# A minibinder on the helical face of a DUF2218 protein

The surface covered by the binder was mostly helical, with arginines, a lysine and histidines set around two phenylalanines and a short stretch of loop. It belonged to a DUF2218 domain-containing protein from an unclassified Sphingobium.

Target sequence: MAESHVTIATTNSRRYQSQLCKHWGHKLNVEEHETHAIVKLPQALLTMHADDDALNVHLRADEAEGLEAMKHVVTSHLDRFAFREAPFDYLWNDA

Starting binder, 64 residues: MNKKNLTREQQIDEFLYDVMYEIHEAAGFGSMSKATEEELELSRKIFEALKKILLANKKFEPKQ

Predicted starting complex, target first:
């Protein structure tokens, strides 16, 4: 079991969360709730919470290799959607 | 996108983010690889060029 989280400072947090959910909703299980969104990625469970000034990202995986792979999947997608602010400084906090 | 008291420029930004999303989806962006600096810069240039066109056209009313 491996976990990590990162908080991305942005005033566009809700847009990025919505774009990621829309993108992955074509192929993956995506649940959007009032305060957060959950995406079942191939190797991790992604949870996102959008505040006015931050996008909070959490990944939970069975294996450390899957966690690292899904970090790259998440950051690569987010950087592309957030092309005006990217690249973000992804300071992942591993648990 | 929720409706807010956005300025016209902010509304154009929101519209263009939706346009860029569709272009990126059609192009297959973000499927597997990290964006290069060149790709990010291209996306910025496209966004800014479209924004200039829409700002100059006073008749355009963005909707989302």
């Amino acid at each position: 079991m491996a976990e990590s989280h990162v908080t991305i400072a942005t005033t566009n947090s809700r847009r990025y969360q919505s774009q990621l959910c829309k993108h992955w909703g074509h192929k993956l299980n995506v649940e959007e709730h009032e305060t957060h969104a959950i995406v079942k990625l191939p190797q991790a469970l992604l949870t996102m919470h959008a505040d006015d000034d931050a996008l909070n990202v959490h990944l939970r995986a069975d294996e450390a290799e899957g966690l690292e792979a899904m970090k790259h999947v998440v950051t690569s997608h987010l950087d592309r959607f957030a092309f005006r602010e990217a690249p973000f400084d992804y300071l992942w906090n591993d648990a | 996108m929720n409706k807010k008291n956005l300025t016209r420029e902010q509304q154009i930004d929101e519209f263009l983010y939706d346009v860029m999303y569709e272009i990126h989806e059609a192009a297959g962006f973000g499927s597997m690889s990290k964006a290069t600096e060149e790709e990010l810069e291209l996306s910025r240039k496209i966004f800014e060029a479209l924004k200039k066109i829409l700002l100059a056209n006073k008749k355009f009313e963005p909707k989302q």

The binder's first helix reached target Arg15, Lys22 and His23, its loop met His77 and Arg80, and both its first and second helices touched Phe83 and Arg84. Each round edited the template, meaning the best design so far. All structures and binding effects were computed, and none was measured experimentally.

## Round 1: Y21F and H24N

Y21F and H24N, in the first helix, greatly reduced predicted binding. Binder Phe21 still lay against target Gln19, Lys22 and Phe81, but lost the tyrosine's hydrogen bond to the His23 backbone. Binder Asn24 only grazed target Phe83, on which the histidine had rested. Either loss may have mattered.

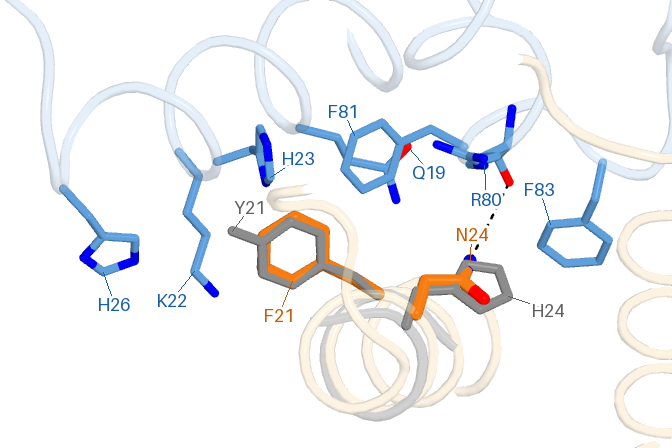
Y21F and H24N near target His23, Phe81 and Phe83, with old side chains gray, new ones orange and target residues blue. In every panel, a dashed line is a polar contact in that particular model; a bond that most other predictions lack is treated as absent in the text.

## Round 2: L40I

L40I, in the second helix, scored below the template. Leucine had spanned target Phe83 and Ala86, whereas isoleucine reached only Phe83, and binder Ser33 lost its backbone hydrogen bond to target Arg80. Branching nearer the backbone probably suited this site less well.

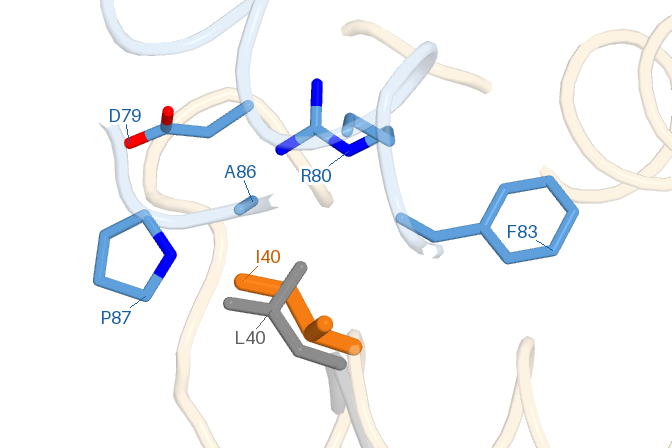
L40I beside target Phe83 and Ala86.

## Round 3: L40A and R44L

The second-helix pair L40A and R44L was strongly disfavored by the calculation. Both positions lost contact with target Phe83, and leucine could not replace the arginine's hydrogen bonds to the backbone of target Phe83 and Ala86. The binder shifted, gaining polar contacts around target Lys22 and His23 but giving up salt bridges to Arg15 and Arg84.

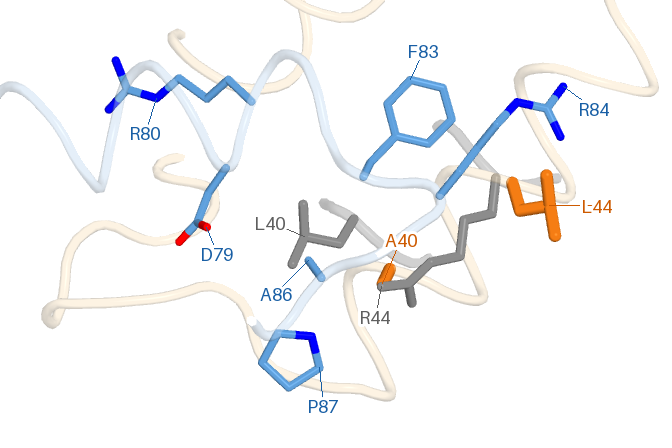
L40A and R44L near target Phe83, Arg84 and Ala86.

## Round 4: E25R and S43N

With E25R and S43N, predicted binding was much weaker. Binder Glu25, in the first helix, had hydrogen-bonded to target His23, while Ser43, in the second, sat against target Phe83. The variant could not be placed reliably, so charge repulsion or crowding remained conjecture.

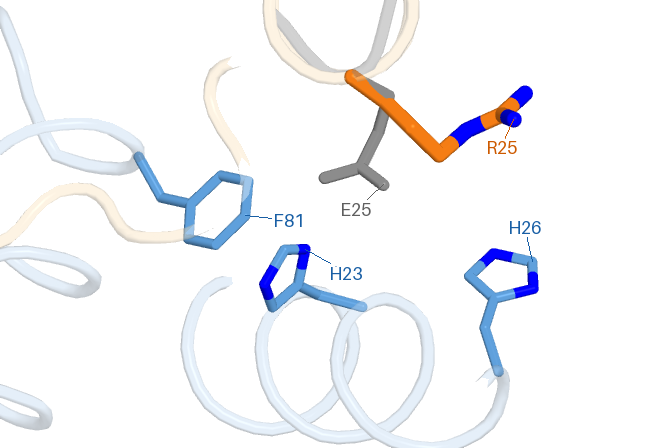
E25R near target His23 and Phe81, superimposed on the template's pose.

## Round 5: E14L and S43L

E14L and S43L scored far below the template. Leucine could not form the salt bridge between first-helix Glu14 and target Arg15, and at binder position 43 it may have been too bulky beside target Phe83. No dependable complex emerged to distinguish these possibilities.

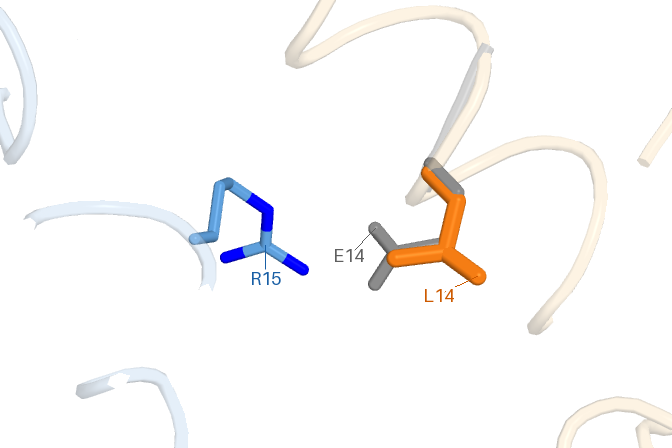
E14L and target Arg15, overlaid on the template's pose.

## Round 6: H24N

H24N alone sharply reduced predicted binding. The binder's histidine ring had leaned on target Phe83, and with the smaller amide the binding arrangement became uncertain. This template apparently depended on that histidine.

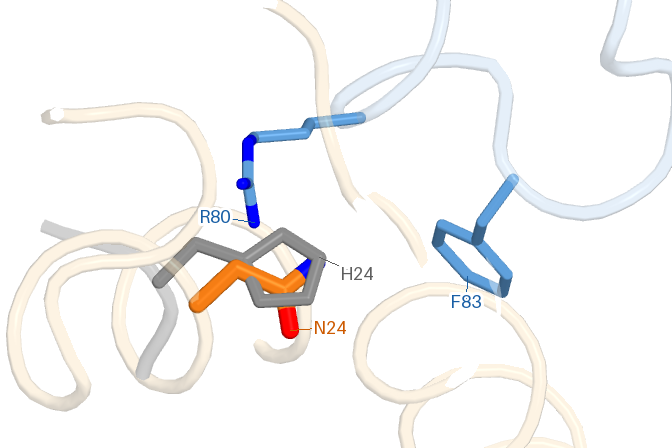
H24N near target Arg80 and Phe83, placed in the template's pose.

## Round 7: A35S and F47R

The calculation strongly disfavored A35S with F47R. Binder Ala35, in the loop, had touched target Arg80, and Phe47, in the second helix, had covered target Phe83 and Arg84. No trustworthy pose resulted, although exchanging a ring for a positive charge beside Arg84 was a plausible cost.

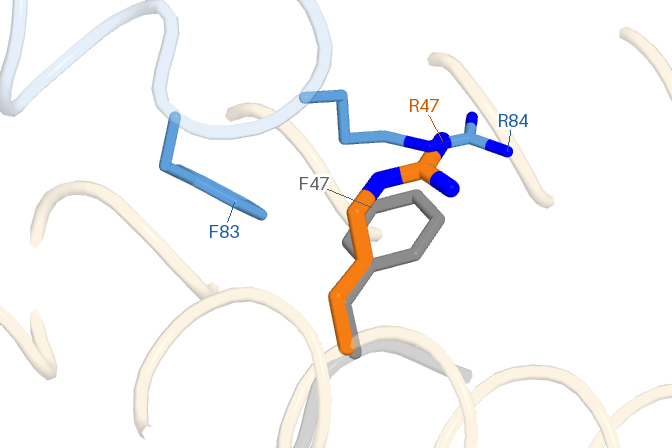
F47R beside target Phe83 and Arg84, superimposed on the template's pose.

## Round 8: E14Y and F47R

Predicted binding fell steeply with E14Y and F47R. The pair removed the acidic partner of target Arg15 and the aromatic cover of Phe83 and Arg84, leaving the binder's placement unresolved. Suspicion again fell on F47R, though it was not tested alone.

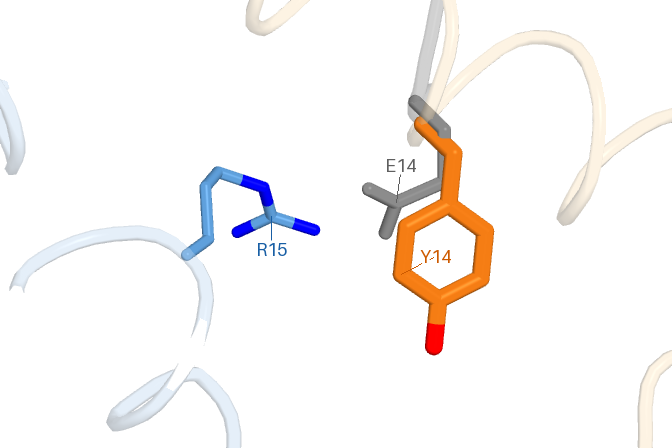
E14Y and target Arg15, overlaid on the template's pose.

## Round 9: Y17F and E25G

Y17F and E25G, in the first helix, made predicted binding much weaker. They deleted the groups that had hydrogen-bonded to target Arg84 and His23, respectively, and glycine may also have loosened the helix. The modelled complex was too uncertain to show new contacts.

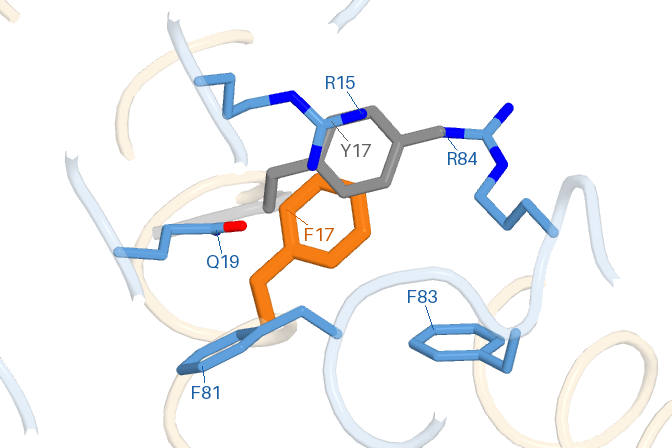
Y17F among target Arg15, Phe83 and Arg84.

## Round 10: E39R and L40I

E39R with L40I reduced predicted binding. Binder Glu39, in the second helix, had formed a salt bridge with target Arg80, and arginine put a presumably repulsive charge there. Binder Ile40 touched target Asp79, Phe83 and Ala86, but the backbone bond from binder Ser33 to Arg80 vanished, as with L40I alone. The starting design remained the template.

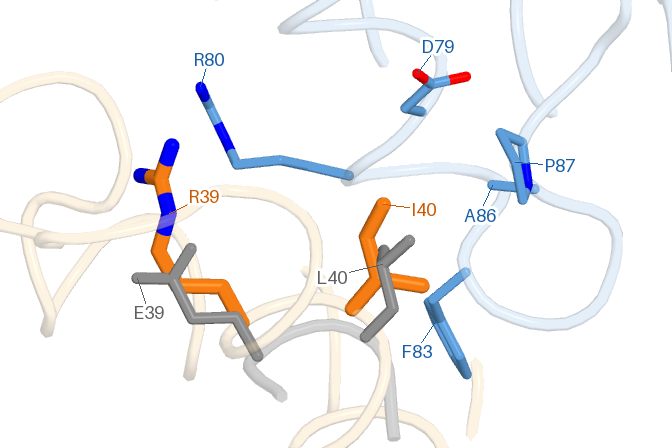
E39R and L40I near target Asp79, Arg80, Phe83 and Ala86.

## Round 11: E25S and S33E

E25S with S33E improved predicted binding, and both entered the template. Binder Ser25 preserved the hydrogen bond to target His23, while Glu33, in the loop, held target Arg80 through its backbone only. Binder His24 gained a bond to the Arg80 backbone and contact with target Phe81, and binder Met32 reached target Ala69. These neighboring gains may have outweighed a lost salt bridge between binder Asp13 and target Arg84.

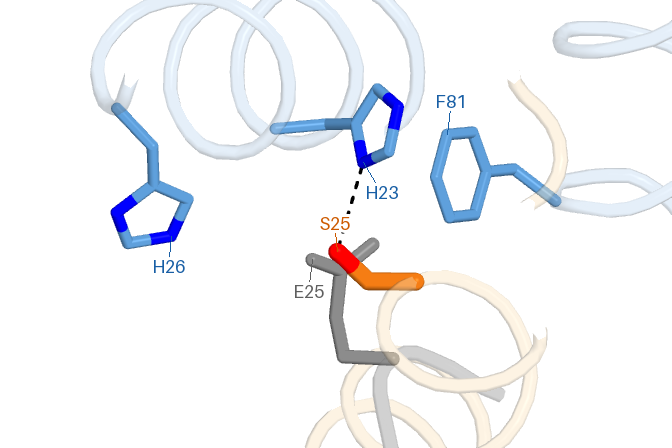
E25S beside target His23 and Phe81.

## Round 12: E39V

E39V scored far below the new template. The binder's glutamate had both lain against target Arg80 and paired with its charge, whereas valine made no lasting contact. Together with round 10, this suggested that the position needed an acid long enough to reach Arg80.

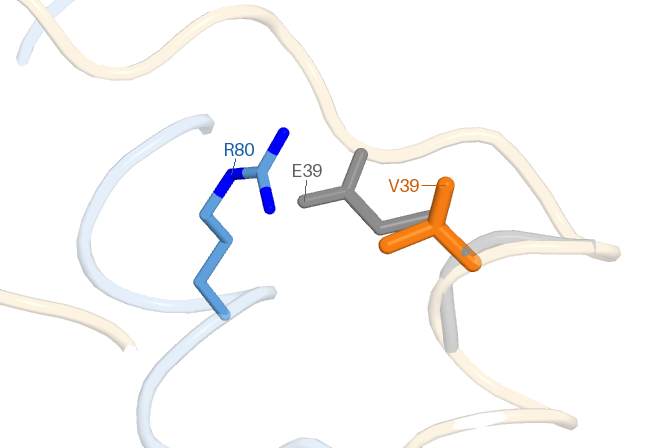
E39V and target Arg80.

## Round 13: Y17D and H24N

Y17D and H24N were disfavored by the calculation. Binder Asp17 formed salt bridges with target Arg15 and Arg84, but binder Glu14 lost its own to Arg15. Neither edited position still touched target Phe83, and binder Met32 left target Ala69 and His72. The new charge pairs apparently did not repay these losses.

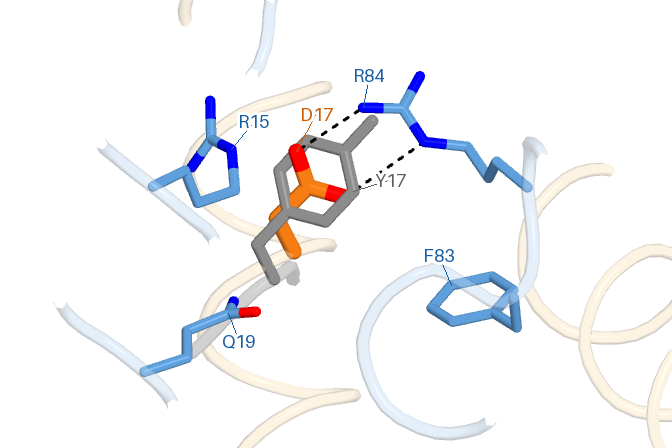
Y17D among target Arg15, Phe83 and Arg84.

## Round 14: F29W and L40F

Predicted binding was greatly reduced by F29W and L40F. In the template, the binder's loop residue Phe29 met target His77 and Arg80, while Leu40 nestled against target Phe83, Ala86 and Pro87. The larger side chains may not have fitted, but no reliable pose was available to check.

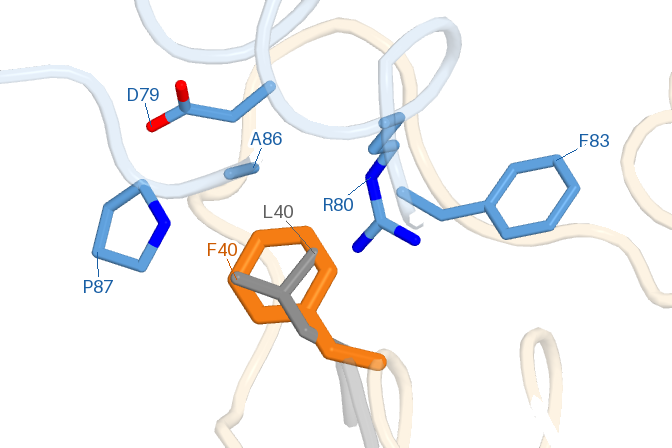
L40F near target Phe83, Ala86 and Pro87.

## Round 15: Y17Q and K34P

Y17Q and K34P scored above the template and were carried forward. Binder Gln17 gave up the tyrosine's contacts with target Phe83 and Arg84 and hydrogen-bonded to Arg15. In the binder's loop, Lys34 had scarcely met target Arg80, whereas Pro34 bonded to it through the backbone, perhaps because proline restrained the loop. Target Arg84 also exchanged binder Glu48 for Asp13 as its salt-bridge partner. Neither edit could be credited separately.

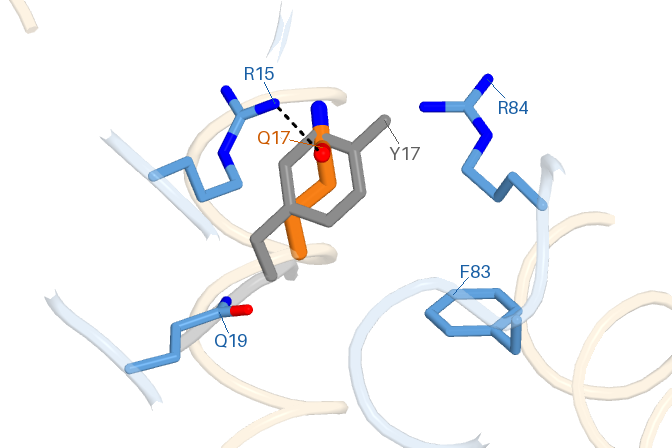
Y17Q among target Arg15, Gln19, Phe83 and Arg84.

## Round 16: A35W and F47Y

A35W and F47Y gave much weaker predicted binding. Both binder positions kept their partners, and Tyr47 added a hydrogen bond to target Arg84. However, binder Ser31 lost its backbone bond to target Ser76, and binder Met32 moved from target Ala69 and His72 to Val73. A disturbed loop, possibly from the bulk of tryptophan, could explain the result.

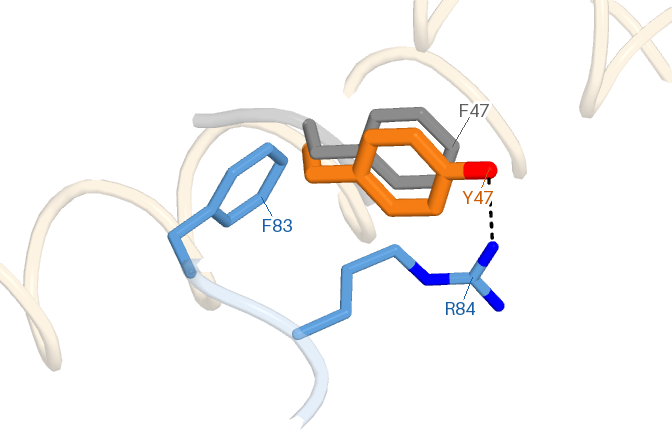
F47Y beside target Phe83 and Arg84.

## Round 17: H24N

H24N was favored by the calculation on this template and was kept. Asparagine retained the hydrogen bond to the target Arg80 backbone and the contact with Phe81, although it no longer rested on Arg80 or Phe83. Binder Glu33 gained a backbone bond to target Ser76.

The same edit had been costly in round 6, when Phe83 was the histidine's only partner. The intervening edits seemingly gave the position a role that an amide could fill. That role alone was no guarantee, since Asn24 had made the same contacts in the disfavored pairing with Y17D.

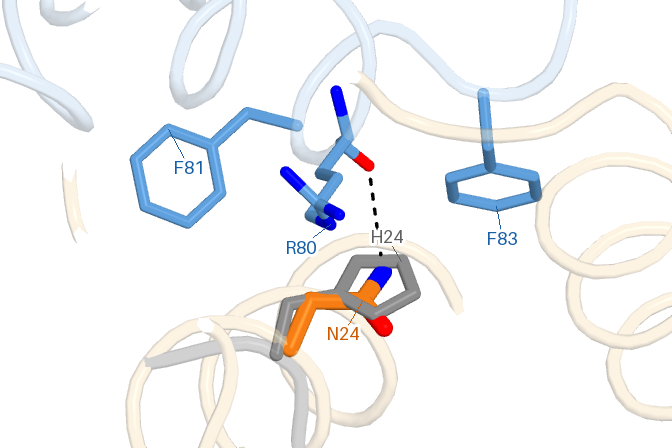
H24N near target Arg80, Phe81 and Phe83.

## The design with Y17Q, H24N, E25S, S33E and K34P

The best design came from round 17, and its predicted binding was far stronger than that of the starting binder.

Final sequence: MNKKNLTREQQIDEFLQDVMYEINSAAGFGSMEPATEEELELSRKIFEALKKILLANKKFEPKQ

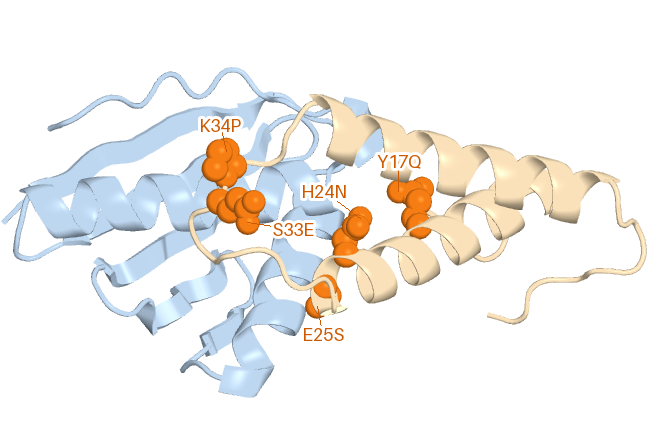
The whole final complex, with the target pale blue, the binder pale orange and side chains that differ from the start as orange spheres.

## What this target wants from a binder

The predictions favored a close fit around target Phe83, supplied by binder Met20, Leu40, a small Ser43 and an aromatic Phe47, with Arg44 bonding to the target's backbone. Every variant that altered position 40, 43, 44 or 47 scored lower, although only L40I was tested alone.

At target Arg80, they favored glutamate at binder position 39, backed by main-chain hydrogen bonds from Glu33 and Pro34. Binder Asp13, Glu14 and Glu22 supplied acids for target Arg84, Arg15 and Lys22, respectively. Along the first helix, the preferred design combined the ring and hydroxyl of Tyr21 with neutral hydrogen-bonding side chains at 17, 24 and 25, though asparagine at 24 helped only after the other retained edits were in place.

The calculations argued against removing the acid at 39. Less directly, through paired edits, they also argued against adding arginines opposite this basic surface or putting tryptophan at loop positions 29 and 35.